# An antibody against a DUF3237 protein, side chain by side chain

How does an antibody grip a surface where acidic and basic side chains lie among a few greasy ones? Covering the greasy groups can pay, but any charge buried along the way needs a partner to replace the water it loses. That is the problem posed by the strands and loops at this site on a DUF3237 family protein from Bacillales.

Target sequence: MPKLLYKISGRFVKIDEIGNIPGGERKNFHFMGDCEGEQLKGTLRGVDYALTKDGTVHIHIHELFTTDQGEKITIERNGHSLPSEDPDMILLEGTGRAGTGSSRLAWLNEVPIVWKAWINRKDVHFSAEVYHS

Starting antibody Fv: VH: EVQLQESGPSLVKPSQTLSLTCSVTGDLVADYEWSWIRKFPGNKLEYMGYINYDGNTYYHPSLKSRISITRDTSKNQYYLQLNSVTTEDTATYYCARAQLIYWGQGTSVTVSS VL: DIVLTQSPATLSVTPGDSVSLSCRASQSVDLDLHWYQQKSHESPRLLIKYALMLVSGIPSRFSGSGSGTDFTLSINSVETEDFGMYFCQQTNSLPSTFGGGTKLEIK

All structures and binding effects described here are inferred by computation, not observed in experiments. Numbering runs sequentially along each chain, without an antibody numbering scheme. Antibody residues are labelled VH or VL, and unlabelled residues belong to the target. Each variant is compared with the reference, the best design so far.

## VL on the strands, VH on the loops

The first variant is VL K49H+L52R. Framework residue VL Lys49 forms a salt bridge with Asp34 and a hydrogen bond to Thr43, while VL Leu52 in CDR-L2 rests on Val13. Predicted affinity is far lower, and no reliable complex emerges. Histidine is shorter than lysine and mostly neutral, and arginine brings charge to a nonpolar contact, so either could be responsible.

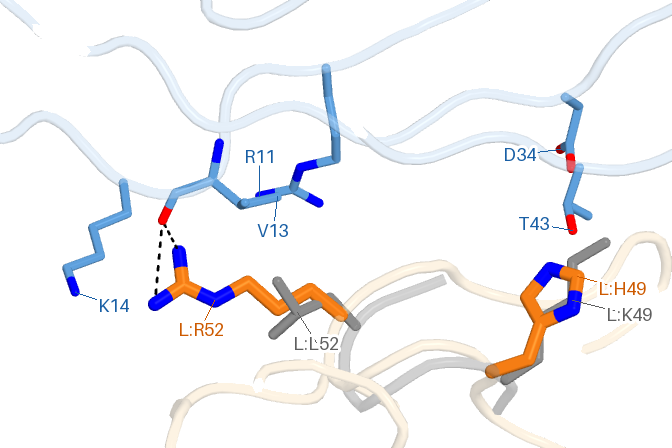
VL K49H+L52R near Val13, Asp34 and Thr43, with old side chains in gray, new ones in orange and target residues in blue. These views use one predicted model apiece and draw its polar contacts as dashes; some don't hold up in repeat predictions, and the text doesn't count them.

VH Y53V replaces a CDR-H2 tyrosine that lies against Gly70 and Glu71. Predicted affinity is essentially unchanged, and the reference stays. Valine touches only Glu71, but neighboring VH Asp54 gains a hydrogen bond to Ser103, which may offset the lost packing.

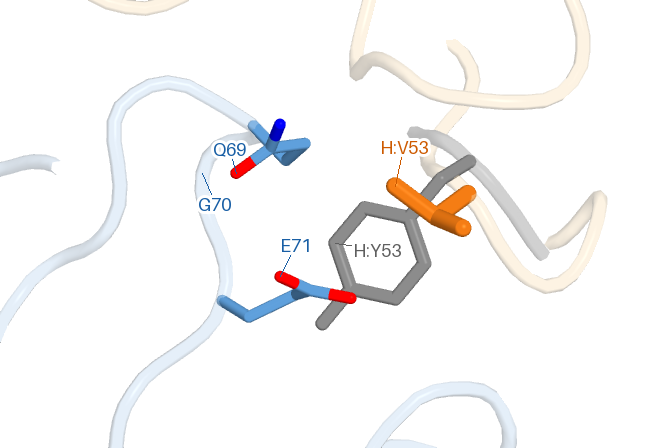
VH Y53V beside Gln69, Gly70 and Glu71.

VL D32K+K49R alters the salt bridges from VL Asp32, in CDR-L1, to Arg45 and from VL Lys49 to Asp34. The pair is predicted to impair binding severely, leaving the pose uncertain. A lysine facing Arg45 probably turns attraction into repulsion, although the bulkier arginine at VL 49 may also fit poorly.

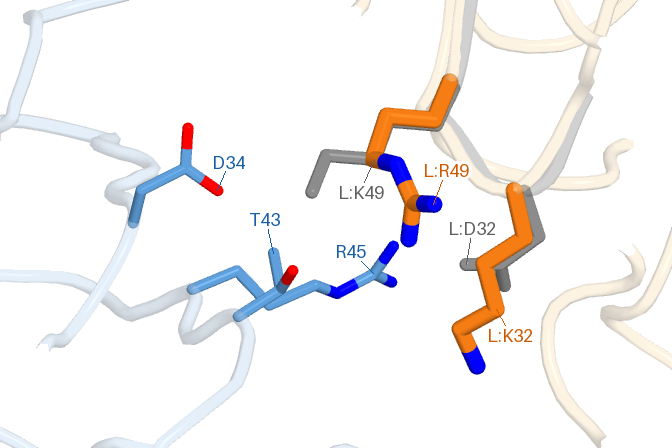
VL D32K+K49R overlaid on the reference pose, with Asp34, Thr43 and Arg45.

In CDR-H1, VH Y32R+E33G changes a tyrosine that covers Asp68 and Gln69, and a glutamate whose backbone hydrogen-bonds to that of Gln69. By the model, this variant is much less likely to bind, and it has no dependable placement. Glycine can still make a backbone bond, so the cause may be a floppier loop, the missing aromatic ring, or both.

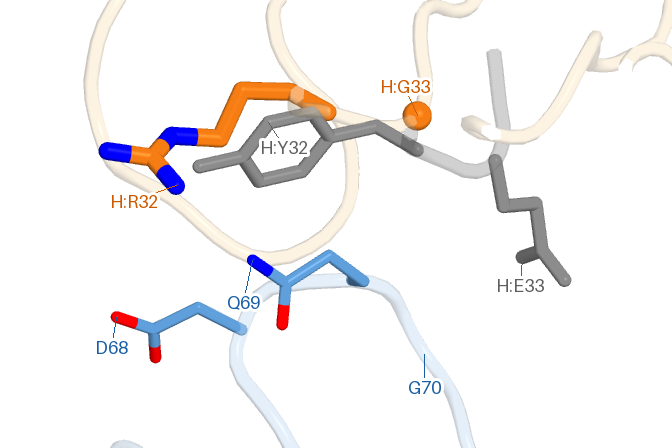
VH Y32R+E33G next to Asp68, Gln69 and Gly70.

VH Q99G removes a CDR-H3 side chain that only grazes Thr66, Thr67 and Asp68. The mutation is computed to be neutral and is not kept. Glycine makes no lasting contact, suggesting that the glutamine contributes little in this reference.

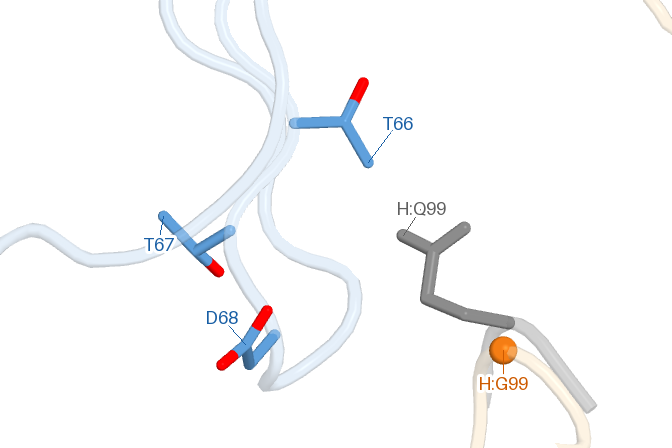
VH Q99G near Thr66, Thr67 and Asp68.

## CDR-H2 and the VL contacts around Met32

VH Y53M + VL L94R exchanges the tyrosine on Gly70 and Glu71, along with a CDR-L3 leucine that has no stable target contact. Together they are predicted to improve binding, and this variant becomes the reference. VH Met53 lies against Gln69, Glu71 and Arg104, and VH Asp54 gains a hydrogen bond to Ser103. Flexible methionine plausibly fits along the carbon stems of these polar side chains. VL Arg94 makes no stable contact, but its share of the effect cannot be separated.

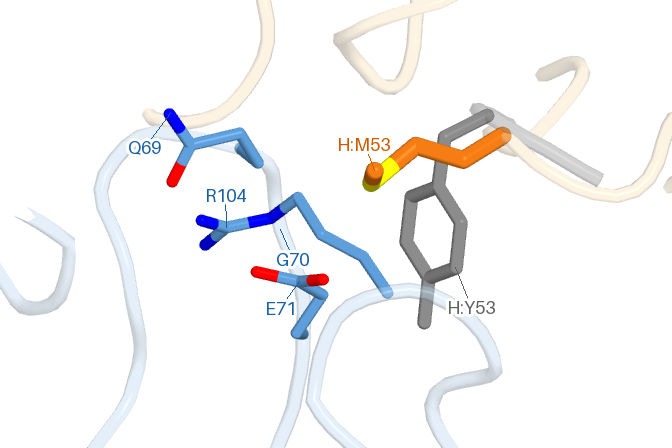
VH Y53M with Gln69, Gly70, Glu71 and Arg104.

VH D54Y replaces the aspartate now bonded to Ser103. Predicted affinity falls sharply, and the model finds no convincing arrangement. A large ring probably cannot reproduce the short carboxylate's hydrogen bond and may crowd the target loop.

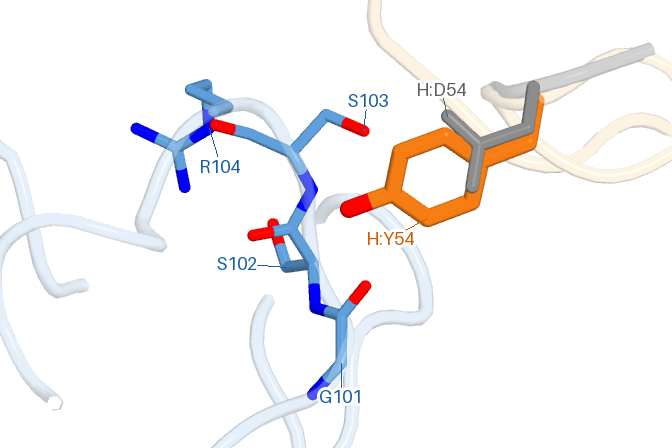
VH D54Y overlaid on the reference pose, beside the loop from Gly101 to Arg104.

VL L31Y mutates a CDR-L1 leucine that sits on Met32. This is computed to be favorable, and the tyrosine joins the reference. It reaches both Val13 and Met32, while VL Asp30 recovers a salt bridge to Arg45 seen in the starting design. The broad ring may cover the nonpolar patch better and help position its loop.

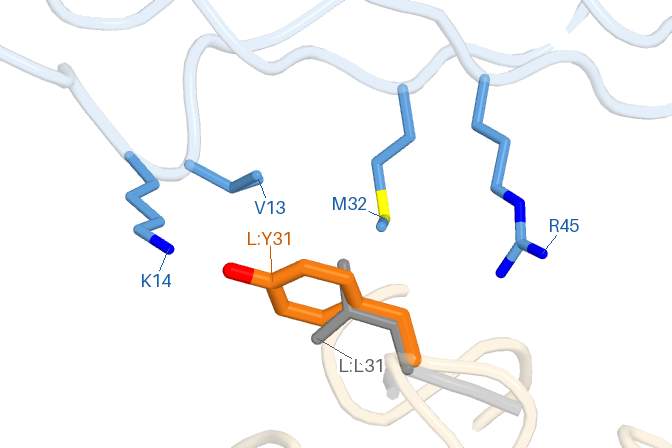
VL L31Y near Val13, Lys14, Met32 and Arg45.

VL K49S+Y50E changes the lysine bonded to Asp34 and Thr43, plus the CDR-L2 tyrosine lying over Met32 and Thr43. The variant is predicted to diminish binding greatly, and no trustworthy pose remains. Serine cannot form the salt bridge, and glutamate puts negative charge by a greasy patch and near Asp34. Both are plausible costs.

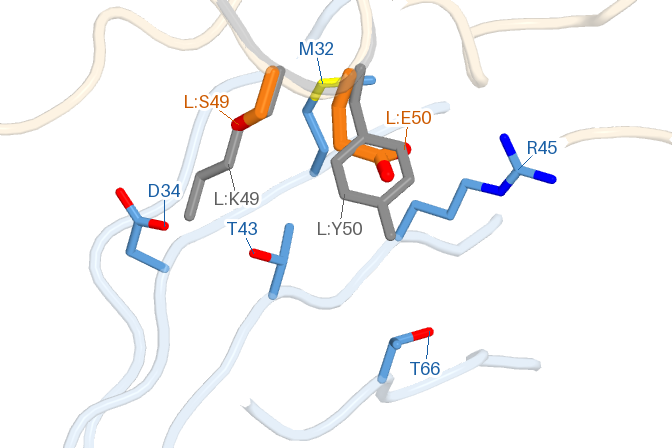
VL K49S+Y50E overlaid on the reference pose, with Met32, Asp34, Thr43, Arg45 and Thr66.

VH D54T + VL Y31L swaps out the partner of Ser103 and returns the tyrosine on Val13 and Met32 to leucine. Predicted affinity is much lower. The leucine still touches both residues, but VH Thr54 holds no stable contact. Since tyrosine at VH 54 also fared badly, losing the aspartate likely matters, though undoing the VL mutation probably adds to the cost.

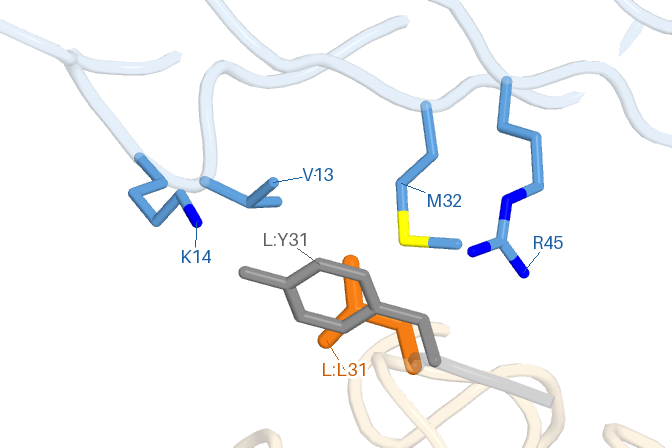
VL Y31L near Val13, Lys14, Met32 and Arg45.

## VH in and behind the Gln69 contact

VH W34R+N52D changes two residues, at the edges of CDR-H1 and CDR-H2, that have no sustained contact with the target. The pair is predicted to boost binding and is carried forward. Neither new side chain engages the target, yet VH Ala98 now meets Gln69 and VH Gln99 hydrogen-bonds to the Thr67 backbone. An indirect shift of CDR-H3 is possible, but the contacts do not reveal how either mutation acts.

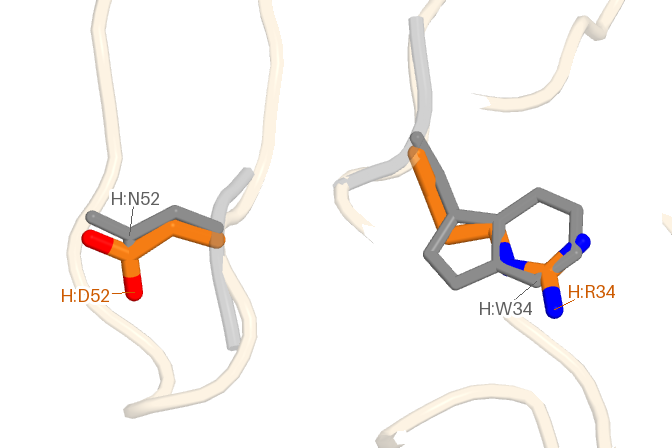
VH W34R+N52D, with no target residue close enough to be drawn.

VH E33Q removes the charge from the residue paired with the Gln69 backbone. The model finds it about as likely to bind as the reference, which is retained. The same hydrogen bond persists, as one would expect when only main-chain atoms make it.

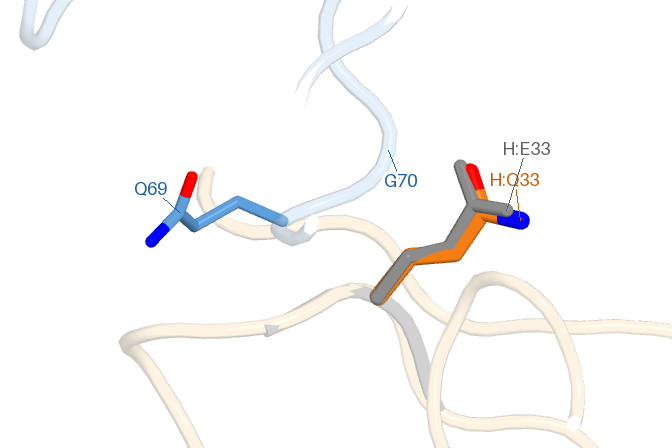
VH E33Q beside Gln69 and Gly70.

VH M53P replaces the methionine spanning Gln69, Glu71 and Arg104. It is computed to be unfavorable. Proline merely brushes Gln69, and VH Ala98 loses its contact there, although VH Asp54 gains a bond to the Ser103 backbone. Valine was tolerated earlier, so proline's constrained backbone may matter as well as its short reach.

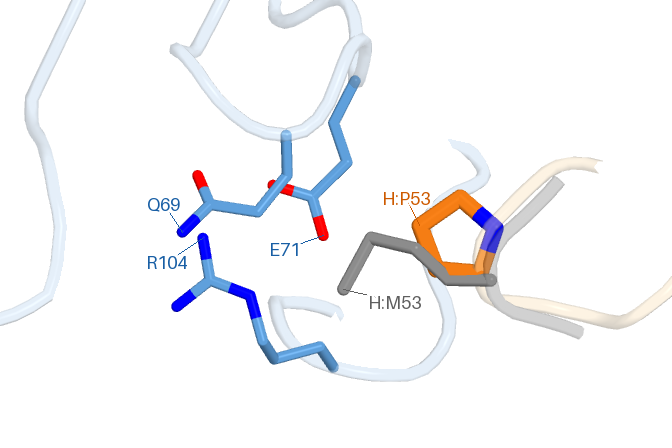
VH M53P with Gln69, Glu71 and Arg104.

## The VL tyrosines over Met32

VL Y31E+Y50H mutates two tyrosines that currently touch Met32, the latter also touching Thr43. The combination is predicted to impair binding heavily. Both replacements still contact Met32, and VL His50 touches and hydrogen-bonds to Thr43. However, VL Lys49 trades its hydrogen bond to Thr43 for simple packing, and VL Met53 loses touch with that threonine. A carboxylate and a small polar ring probably make poor cover for methionine, even while they remain in contact.

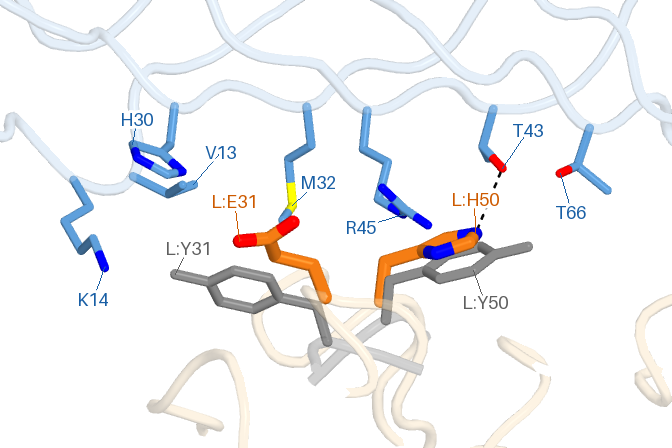
VL Y31E+Y50H with Val13, Met32, Thr43 and Arg45 among the surrounding target residues.

## What this surface asks of a binder

The best design overall carries VH W34R+N52D+Y53M and VL L31Y+L94R. Its modelled interface is confident, and its predicted affinity is far higher than that of the starting antibody.

Its sequences: VH: EVQLQESGPSLVKPSQTLSLTCSVTGDLVADYERSWIRKFPGNKLEYMGYIDMDGNTYYHPSLKSRISITRDTSKNQYYLQLNSVTTEDTATYYCARAQLIYWGQGTSVTVSS VL: DIVLTQSPATLSVTPGDSVSLSCRASQSVDYDLHWYQQKSHESPRLLIKYALMLVSGIPSRFSGSGSGTDFTLSINSVETEDFGMYFCQQTNSRPSTFGGGTKLEIK

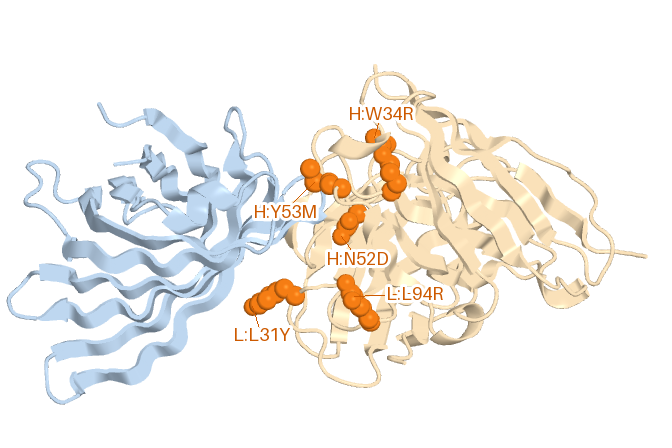
The whole final complex, with the target in pale blue, the antibody in pale orange and side chains that differ from the start as orange spheres.

On the strands, the predictions favor aromatic and nonpolar cover for Met32 and Val13, supplied by VL Tyr31, Tyr50, Leu52 and Met53. Around that patch they favor matched charges, with VL Asp30 and Asp32 facing Arg45, and VL Lys49 reaching Asp34 and Thr43. Every variant that replaces this lysine is predicted to bind far worse, though it was never changed alone.

On the loops, they favor VH Tyr32 over Asp68 and Gln69, a flexible nonpolar side chain at VH 53, and aspartate at VH 54 for Ser103. VH 33 binds through its backbone and accepts glutamate or glutamine, while VH Ala98 and Gln99 add contacts in the best design.

The predictions argue against proline at VH 53 and tyrosine at VH 54. With less certainty, because these mutations came in pairs, they also discourage charges over the greasy patch, a positive group facing Arg45, and replacing the CDR-H1 tyrosine and glutamate with arginine and glycine.